A Nanobody Against a Bacterial DUF5655 Domain: A Case Study in Interface Design

The target is a DUF5655 domain-containing protein from Bacteria; the sequence below may be one domain of it. The binder is a nanobody, a single antibody domain of 119 residues that meets its target mainly through three loops, CDR1, CDR2 and CDR3. Residues in both chains are numbered sequentially along the sequences shown.

Target sequence: MPTASNKMIGDFSGKPASAAMYTAIESYVMSLGAVTKHLTAQVSFSVNRKFLWVWAYEKTADGTLFLNVRLDRSMEDPHFHRVDQVSANRWNHHVVVKTMEAAESGWLRDLIRAGHEFAAQ

Starting binder sequence: QVQLQESGGGLVQAGGSLRLSCAASGSVSSINVYGWYRQAPGKLRELVAAIIWFGLTNYADSVKGRFTISRDNAKNTVYLQMNSLKAEDTAVYYCNAEYISDDDSFEYWGQGTQVTVSS

Here is the predicted structure of the unmutated complex.
Amino acid sequence: MPTASNKMIGDFSGKPASAAMYTAIESYVMSLGAVTKHLTAQVSFSVNRKFLWVWAYEKTADGTLFLNVRLDRSMEDPHFHRVDQVSANRWNHHVVVKTMEAAESGWLRDLIRAGHEFAAQ
Amino acid sequence: QVQLQESGGGLVQAGGSLRLSCAASGSVSSINVYGWYRQAPGKLRELVAAIIWFGLTNYADSVKGRFTISRDNAKNTVYLQMNSLKAEDTAVYYCNAEYISDDDSFEYWGQGTQVTVSS
């Protein structure tokens, strides 16, 4: 288990709802296989490359969690708060999760699985 | 590198209003979130308000309904509108900015501006 950074510990401090949502997302991501977890300024996950970043800001209320899923294509969906092309064939898809239902949703899991498939190539 | 400069502090009577400004300069296009913190003598620094790049805000319970955080992207300036001020709002107010991208995180602080609320 990688050691959590001081920043990550501070950003989740006093945020039990965000931590619960994080744990549900982590559990799903790790079940997909061949996944490595990284603890830097954000929690990130990789197979052959990084595909998912998860974080909270110290300044945001409990019950808010931020995700970025990287794919080799852009997707259009009302759930995204922002989609950015970061290189010729890489797009970041930003999602804000505010409920456990969203954290465990089929839609989010399908997105994370797509990221995992991209990262396994 | 980001520099933050607060202004607008001062002495105001209880019930009055004050607007703080935080001008950001340097590599400001990357900032994800701005915040205002405050610290009264003998107390820990506490979050007052925050605003993130797409407009989501957060407020301390003690200031909800009285304080409003806002951002002017063209001027790279964050504001704290403080209405219905109370003696317990007396503190040094600090602007804070945070950038998070992939594996990097940077946090920047202003030097603070004094707000004093008299009865």

Every structure here is a computed model, and every reported effect on binding rests on a computed interface score, not on an experiment.

The site on the target is a mixed surface. Strands supply aromatic residues, among them W53, W55 and F66, together with H81 and R82. Loops supply T40, Q42, K50, Y57, K59, T60 and A61. In the starting model, the binder's CDR1 residues N32 and V33 rested against the target's Y57. In CDR2, I52, W53 and F54 covered the patch around the target's F66 and H81, while N58 reached the K59 loop. CDR3 brought several acidic residues to a target surface rich in lysine: E98 and E107 paired with K59, D103 with K50, and D102 with R70. Each candidate below was built from the running best at that point.

1. The first candidate carried a single CDR3 mutation, E98->Y. Taken on its own, E98->Y appears to disfavor binding in the model, and the starting design remained the running best. The original E98 formed salt bridges with the target's K7 and K59, although it also sat near the like-charged D11. The tyrosine kept a hydrogen bond to K7 and packed against Y57, but its pairing with K59 was gone. Elsewhere, the binder's N32, V33 and A50 lost packing on Y57 or K59, while W53 and L56 gained some on the target's strands. The likely reason is charge: a neutral ring cannot replace an acid between two lysines.

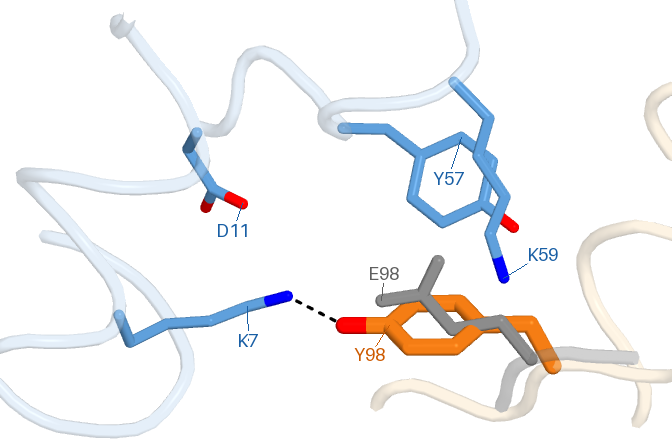
E98->Y in close-up, with the old side chain in gray, the new one in orange and the target's K7, D11, Y57 and K59 in blue. Throughout, dashed lines are the polar contacts of just the one model drawn; only those that persist from model to model count as bonds in the text.

2. The next candidate changed one CDR2 residue, N58->S. There is reason to expect that N58->S makes binding to the target weaker, as modelled, and the mutation was not kept. N58 lies near the end of CDR2, where its side chain hydrogen-bonded to the backbone of the target's K59 and packed on T60 and A61. The serine was left with only marginal contact with K59 and T60. In CDR3, a backbone hydrogen bond to Q42 passed from D102 to S101, and D103 lost its packing on T40. Serine is shorter than asparagine and lacks its amide, which probably explains the lost reach.

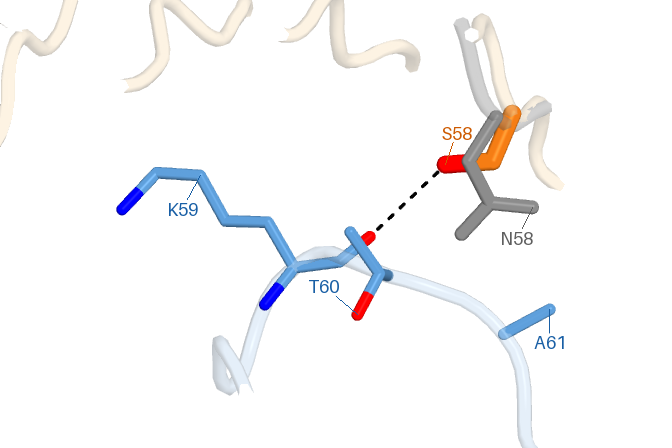
N58->S in close-up, with the target's K59, T60 and A61.

3. This candidate combined a CDR2 mutation, F54->D, with a CDR3 mutation, D102->G. Against the running best, the double variant wins on predicted affinity, and it became the new running best. F54 had packed on the target's F66, H81 and V96; the aspartate in its place formed a salt bridge with K98. D102 had paired with R70 and made a backbone hydrogen bond to Q42; G102 instead made a backbone hydrogen bond to the target's W53. Nearby, the binder's own W53 gained a hydrogen bond to H81 and packing on V96 but lost its packing on R82, and D103 exchanged its contacts with T40 for a hydrogen bond to the target's W53. The new charge pair with K98 may have helped, but the mutations came together and this candidate cannot divide the credit.

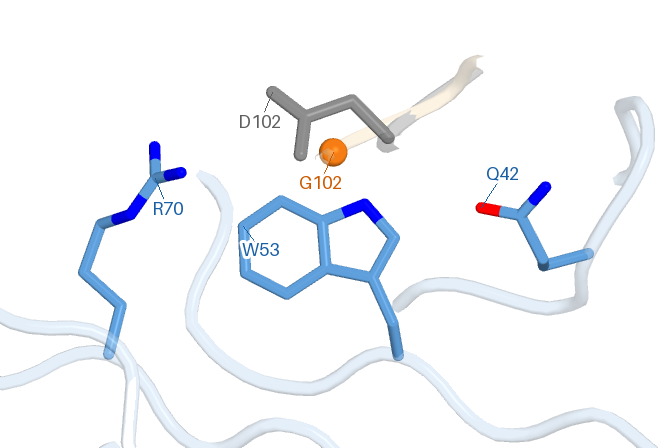
D102->G in close-up, with the target's Q42, W53 and R70.

4. Here one CDR2 residue was changed, I52->S. Following I52->S, this binder is predicted to bind the target far less tightly, and the running best stood. I52 had packed its greasy side chain on the target's F66. For the serine, the modelling gave no placement reliable enough to read contacts from. A plausible reason is the loss of a nonpolar side chain facing an aromatic one, though the uncertain pose leaves the details open.

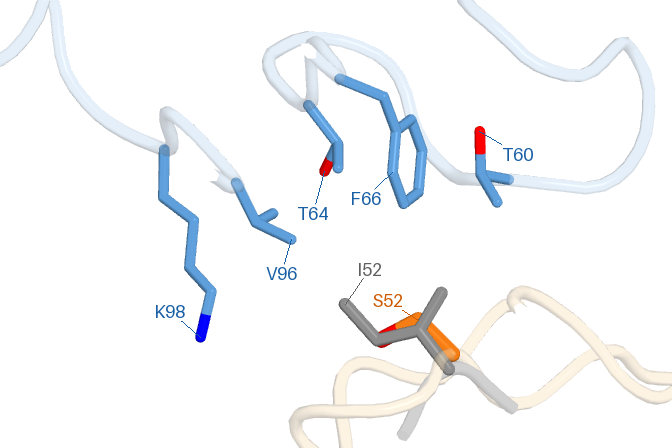
I52->S in close-up, the variant laid onto the earlier design's pose, with the target's T60, T64, F66, V96 and K98.

5. The next candidate returned to a recently changed CDR2 position with D54->N. Taken on its own, D54->N appears to disfavor binding in the model, and D54 was retained. The aspartate had held a salt bridge with the target's K98, whereas the asparagine showed no stable contact with the target. The two side chains are almost the same size, so the missing negative charge is the likeliest cause.

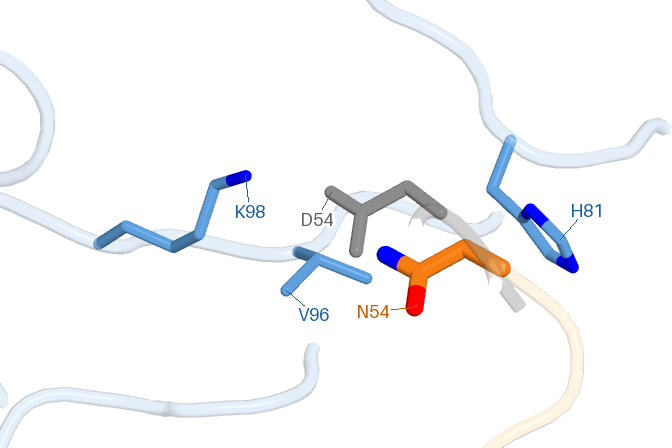
D54->N in close-up, with the target's H81, V96 and K98.

6. This candidate altered a residue late in CDR3, S105->R. There is reason to expect that S105->R makes binding to the target stronger, as modelled, and the arginine was carried forward. S105 had done little more than pack on the target's K7. R105 still packed there, despite the like charge, and also touched A41. It formed a salt bridge with D11, and its side chain hydrogen-bonded to Q42 and to the backbone of A41 and A56. The binder's W53 lost its packing on V96. Arginine is long, positively charged and rich in hydrogen-bonding groups, which probably suits a pocket edge offering an acid and exposed backbone.

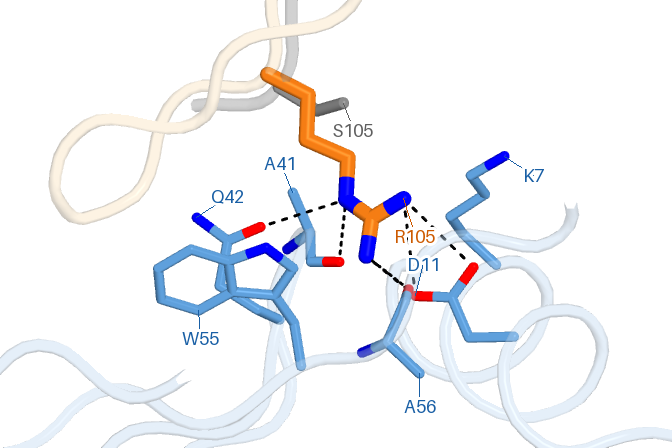
S105->R in close-up, with the target's K7, D11, A41, Q42, W55 and A56.

7. Two mutations came together in this candidate, G35->D at the end of CDR1 and T57->I in CDR2. Against the running best, the double variant loses heavily on predicted affinity, and neither mutation was kept. G35 had been only marginally in contact with the target's K59; D35 packed on it and formed a salt bridge. T57 had grazed A61, and I57 had no lasting contact. The whole binder shifted, however. N32 lost its hydrogen bond to and packing on Y57, and V33 lost its packing on K59, while I52 and W53 found new partners among Y57, F66 and H94. A bulkier, charged residue in place of glycine may have disturbed the fit, but the two effects cannot be separated.

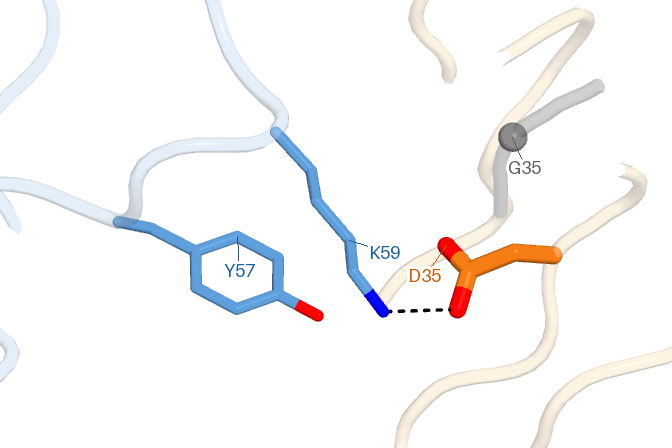
G35->D in close-up, with the target's Y57 and K59.

8. The next candidate placed a large side chain in CDR3, G102->R. Following G102->R, this binder is predicted to bind the target far less tightly, and G102 stayed. The glycine's backbone had hydrogen-bonded to the target's Q42 and W53. The arginine's backbone bonded instead to T40 and A41, and the binder moved. In the new pose D54 lost its salt bridge with K98, N32 its hydrogen bond to Y57, and S30 its backbone hydrogen bond to R82. The size of the new side chain probably forced the loop out of its earlier position.

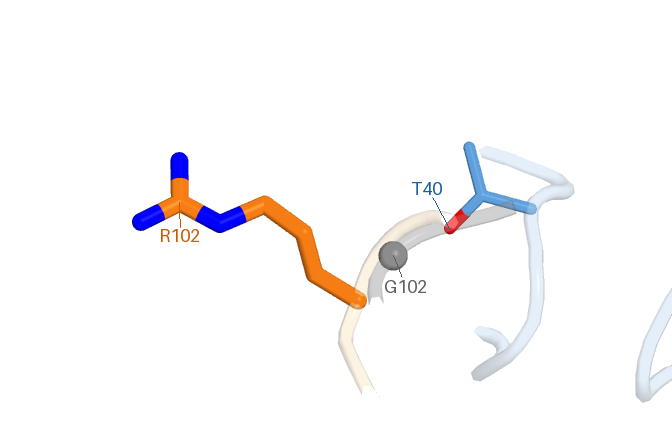
G102->R in close-up, the old binder laid onto the new pose, with the target's T40.

9. Three CDR3 mutations were made at once: G102->V, D103->Y and R105->Q. Taken together, they appear to disfavor binding strongly in the model, and none was carried forward. Before the change, G102 made backbone hydrogen bonds to the target's Q42 and W53, D103 paired with K50 and hydrogen-bonded to W53, and R105 reached D11, Q42 and the backbone of A41 and A56. None of the three replacements could be placed with confidence, so there are no dependable new contacts to compare. Removing both charges may have cost the loop its anchors, but the share of each mutation is unknown.

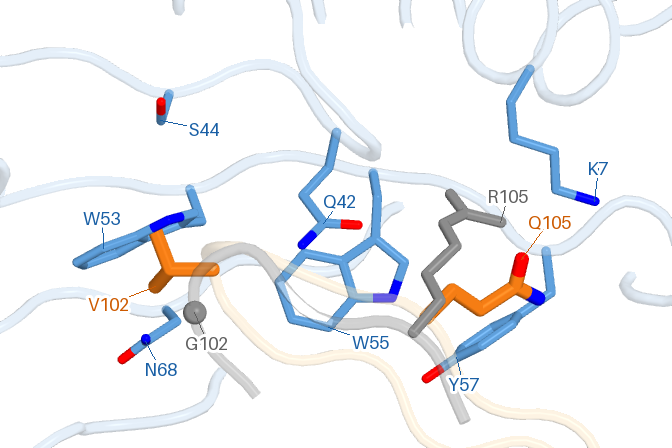
R105->Q and G102->V in close-up, the variant laid onto the earlier design's pose, with the target's K7, Q42, S44, W53, W55, Y57 and N68.

10. This candidate changed one CDR2 residue, L56->Q. There is reason to expect that L56->Q makes binding to the target neither stronger nor weaker, as modelled, and L56 was left in place. The leucine had packed on the target's K98. The glutamine gave up that contact and hydrogen-bonded to T64. One modest contact seems to have been exchanged for another of similar worth.

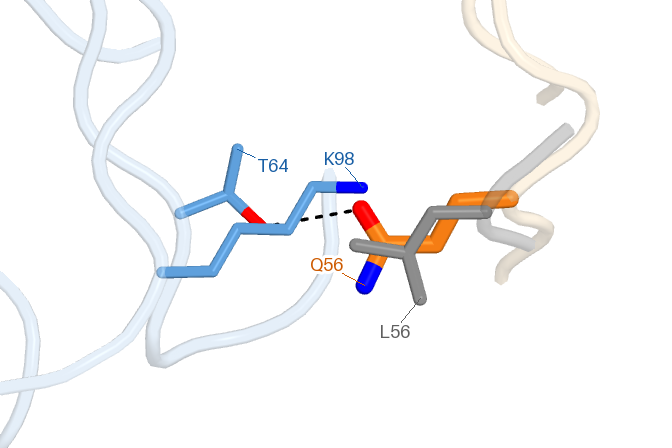
L56->Q in close-up, with the target's T64 and K98.

11. A CDR2 mutation, D54->Q, was paired here with a CDR3 mutation, R105->L. Against the running best, the double variant loses heavily on predicted affinity, and both were dropped. Q54 hydrogen-bonded to and packed on the target's H81 but no longer paired with K98. L105 retained only a slight touch on A41 in place of R105's salt bridge and hydrogen bonds. The pose shifted, costing S30 its backbone hydrogen bond to R82 and G102 its backbone hydrogen bond to the target's W53. Two charged contacts vanished together, which probably accounts for much of the loss without showing which mattered more.

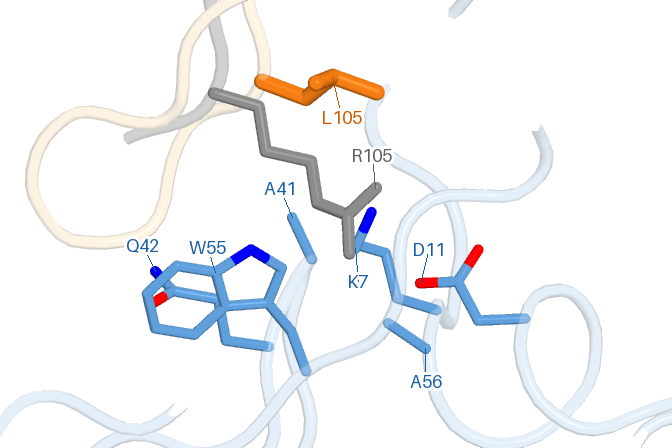
R105->L in close-up, with the target's K7, D11, A41, Q42, W55 and A56.

12. The next candidate put an aromatic residue into CDR3, G102->F. Following G102->F, this binder is predicted to bind the target less tightly, and the glycine was retained. F102 kept the backbone hydrogen bond to the target's Q42 and packed on R70, but the one to W53 was lost. S30 also lost its backbone hydrogen bond to R82, and D103 its packing on K50. The added bulk probably disturbed the close backbone approach that glycine allowed.

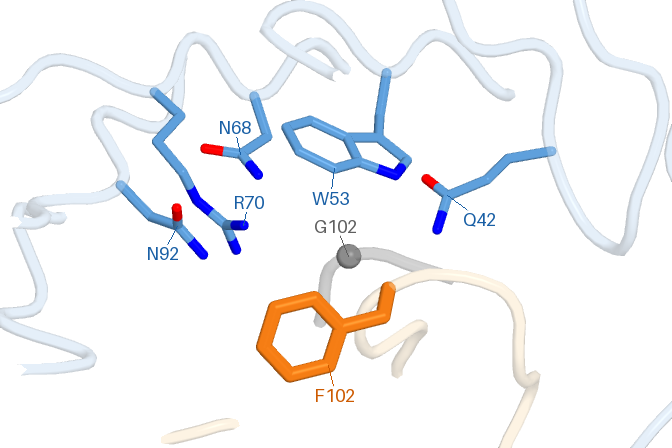
G102->F in close-up, with the target's Q42, W53, N68, R70 and N92.

13. This candidate carried a different mutation at a CDR2 position seen before, L56->D. Taken on its own, L56->D appears to favor binding in the model, and it joined the running best. L56 had packed on the target's K98, and D56 formed a salt bridge with it, beside the one already made by D54. V33 gained packing on T60, and the binder's W53 on V96. Since the uncharged glutamine had made no difference here, negative charge, rather than polarity alone, is the likely source of the gain.

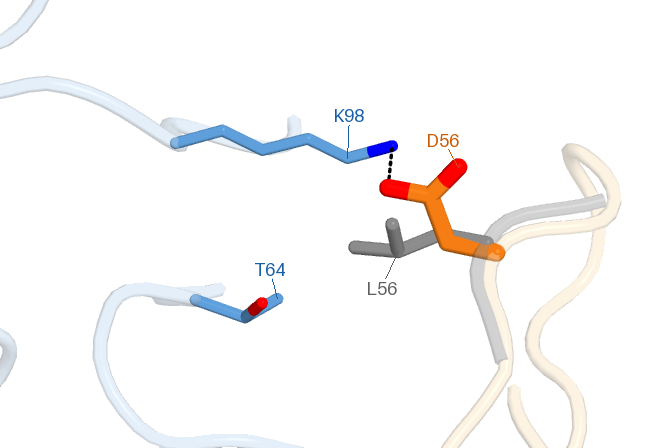
L56->D in close-up, with the target's T64 and K98.

14. One CDR1 residue was changed next, S29->D. There is reason to expect that S29->D makes binding to the target neither stronger nor weaker, as modelled, so the running best was unchanged. S29 lay at the fringe of the interface, just within reach of the target's R82, and D29 came no closer. An acid might be expected to suit an arginine, but the model showed no salt bridge, which fits the flat result.

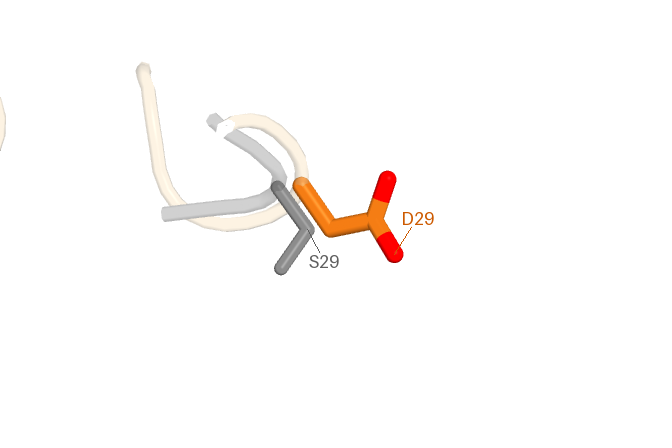
S29->D in close-up, with no target residue near enough to be drawn.

15. This candidate tried a flexible nonpolar side chain in CDR3, G102->M. Against the running best, the G102->M variant loses on predicted affinity, and G102 remained. M102 preserved the backbone hydrogen bond to the target's Q42 and packed on R70, but the one to W53 disappeared. As with phenylalanine, the packing on R70 did not make up for the change, probably because a side chain of this size crowds the loop.

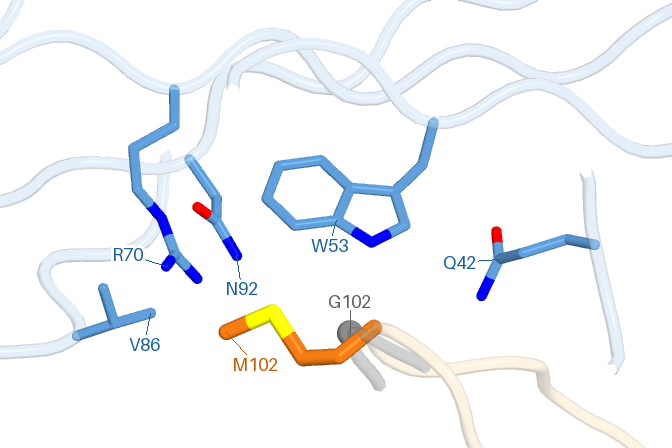
G102->M in close-up, with the target's Q42, W53, R70, V86 and N92.

16. The next candidate changed a central CDR1 residue, N32->D. Following N32->D, this binder is predicted to bind the target more tightly, and the mutation was carried forward. N32 had hydrogen-bonded to the target's Y57 and H81 and packed on Y57. D32 kept all of these contacts, added packing on F66 and formed a salt bridge with R82. Asparagine and aspartate are close in size, so the new charge is the probable cause.

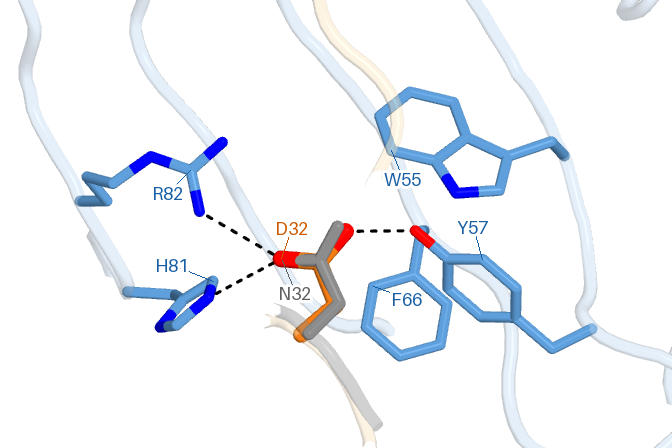
N32->D in close-up, with the target's W55, Y57, F66, H81 and R82.

17. Three CDR3 mutations came together here: I100->A, S101->Y and D104->L. Taken together, they appear to favor binding in the model, and all three entered the running best. A100 gave up I100's packing on the target's Y57 but kept its packing on Q42 and W55 and its backbone hydrogen bond to Y57. Y101 packed on V86, where S101 had scarcely reached the target's N92. L104 gained a backbone hydrogen bond to Q42, while D103 gave up its own and regained contact with T40. The extra nonpolar contact from Y101 may have contributed, but the gain belongs to the set.

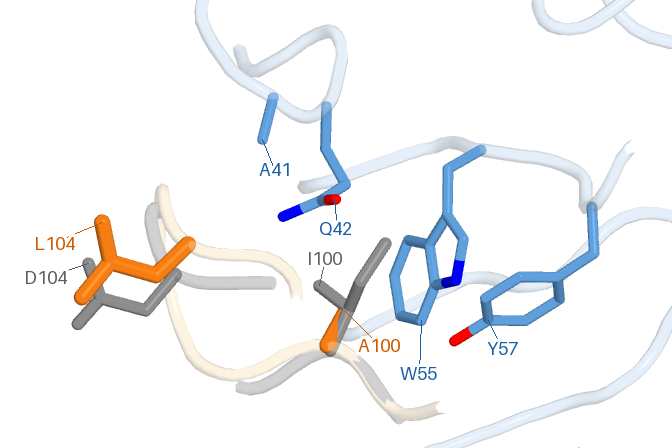
I100->A and D104->L in close-up, with the target's A41, Q42, W55 and Y57.

18. This candidate revised two of those CDR3 positions, Y101->N and L104->E. There is reason to expect that the pair makes binding to the target neither stronger nor weaker, as modelled, and the running best was kept. N101 lost the packing on V86 and made only faint contact with N92. E104 retained the backbone hydrogen bond to Q42, a contact that does not depend on the side chain. A100 gained a backbone hydrogen bond to R82, which may have offset the loss. Neither Y101 nor L104 therefore looks indispensable, although opposing effects could be hidden in the pair.

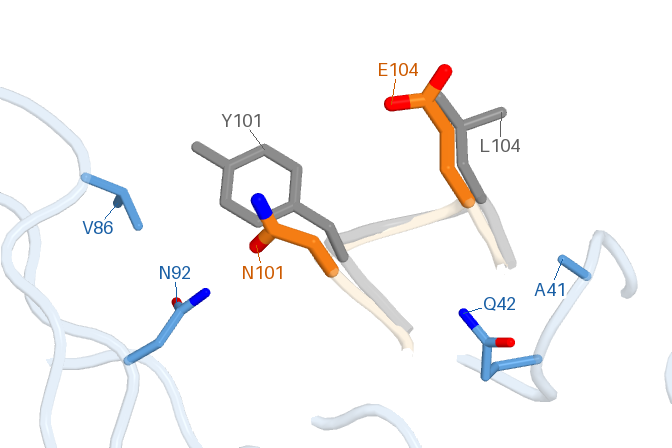
L104->E and Y101->N in close-up, with the target's A41, Q42, V86 and N92.

The overall best was the candidate of paragraph 17. It differs from the start by N32->D, F54->D, L56->D, I100->A, S101->Y, D102->G, D104->L and S105->R, and its predicted binding is far stronger than that of the starting design.

Final binder sequence: QVQLQESGGGLVQAGGSLRLSCAASGSVSSIDVYGWYRQAPGKLRELVAAIIWDGDTNYADSVKGRFTISRDNAKNTVYLQMNSLKAEDTAVYYCNAEYAYGDLRFEYWGQGTQVTVSS

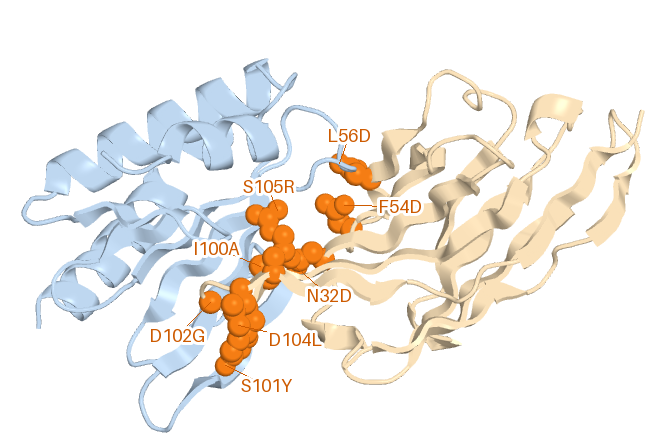
The whole final complex, with the target in pale blue, the binder in pale orange and the side chains that differ from the start shown as orange spheres.

What this target wants from a binder

The predictions favor acidic side chains where the target presents basic ones. At position 32, aspartate was preferred to asparagine, beside the target's R82. At 56, facing K98, aspartate was preferred to leucine, with glutamine no better than leucine. At 54, also facing K98, aspartate was preferred to asparagine; its advantage over the original phenylalanine is less certain, because that change came with D102->G. E98, near K59, was preferred to tyrosine. Charge did not help everywhere: S29->D stayed out of reach, and G35->D, tested with T57->I, accompanied a large predicted loss despite a new salt bridge.

Position 105 favors a long, basic side chain that can reach D11, Q42 and the backbone of A41 and A56. Arginine clearly improved on serine; the failures of leucine and glutamine agree, but both came with other mutations. Position 58 favors asparagine over serine, for its reach to the K59 loop. Position 52 favors a nonpolar side chain against F66, with serine a poor substitute.

Position 102 favors glycine. Arginine, phenylalanine and methionine each lowered predicted binding, and valine failed within a triple change, so bulk there is best avoided. Whether glycine alone improves on the original aspartate was never isolated. Alanine at 100, tyrosine at 101 and leucine at 104 helped as a set, but the last two could be replaced together without a predicted loss, so those positions seem more open to choice. D103, which contacts T40, K50 and W53 in the final model, is sensible to keep, though its only replacement was tested alongside two others.

In short, the predictions favor acids toward K59, K98 and R82, an arginine toward D11, a greasy contact on F66 and a slim CDR3 turn beside Q42 and W53. They advise against neutralizing those charges, shortening N58 or crowding position 102.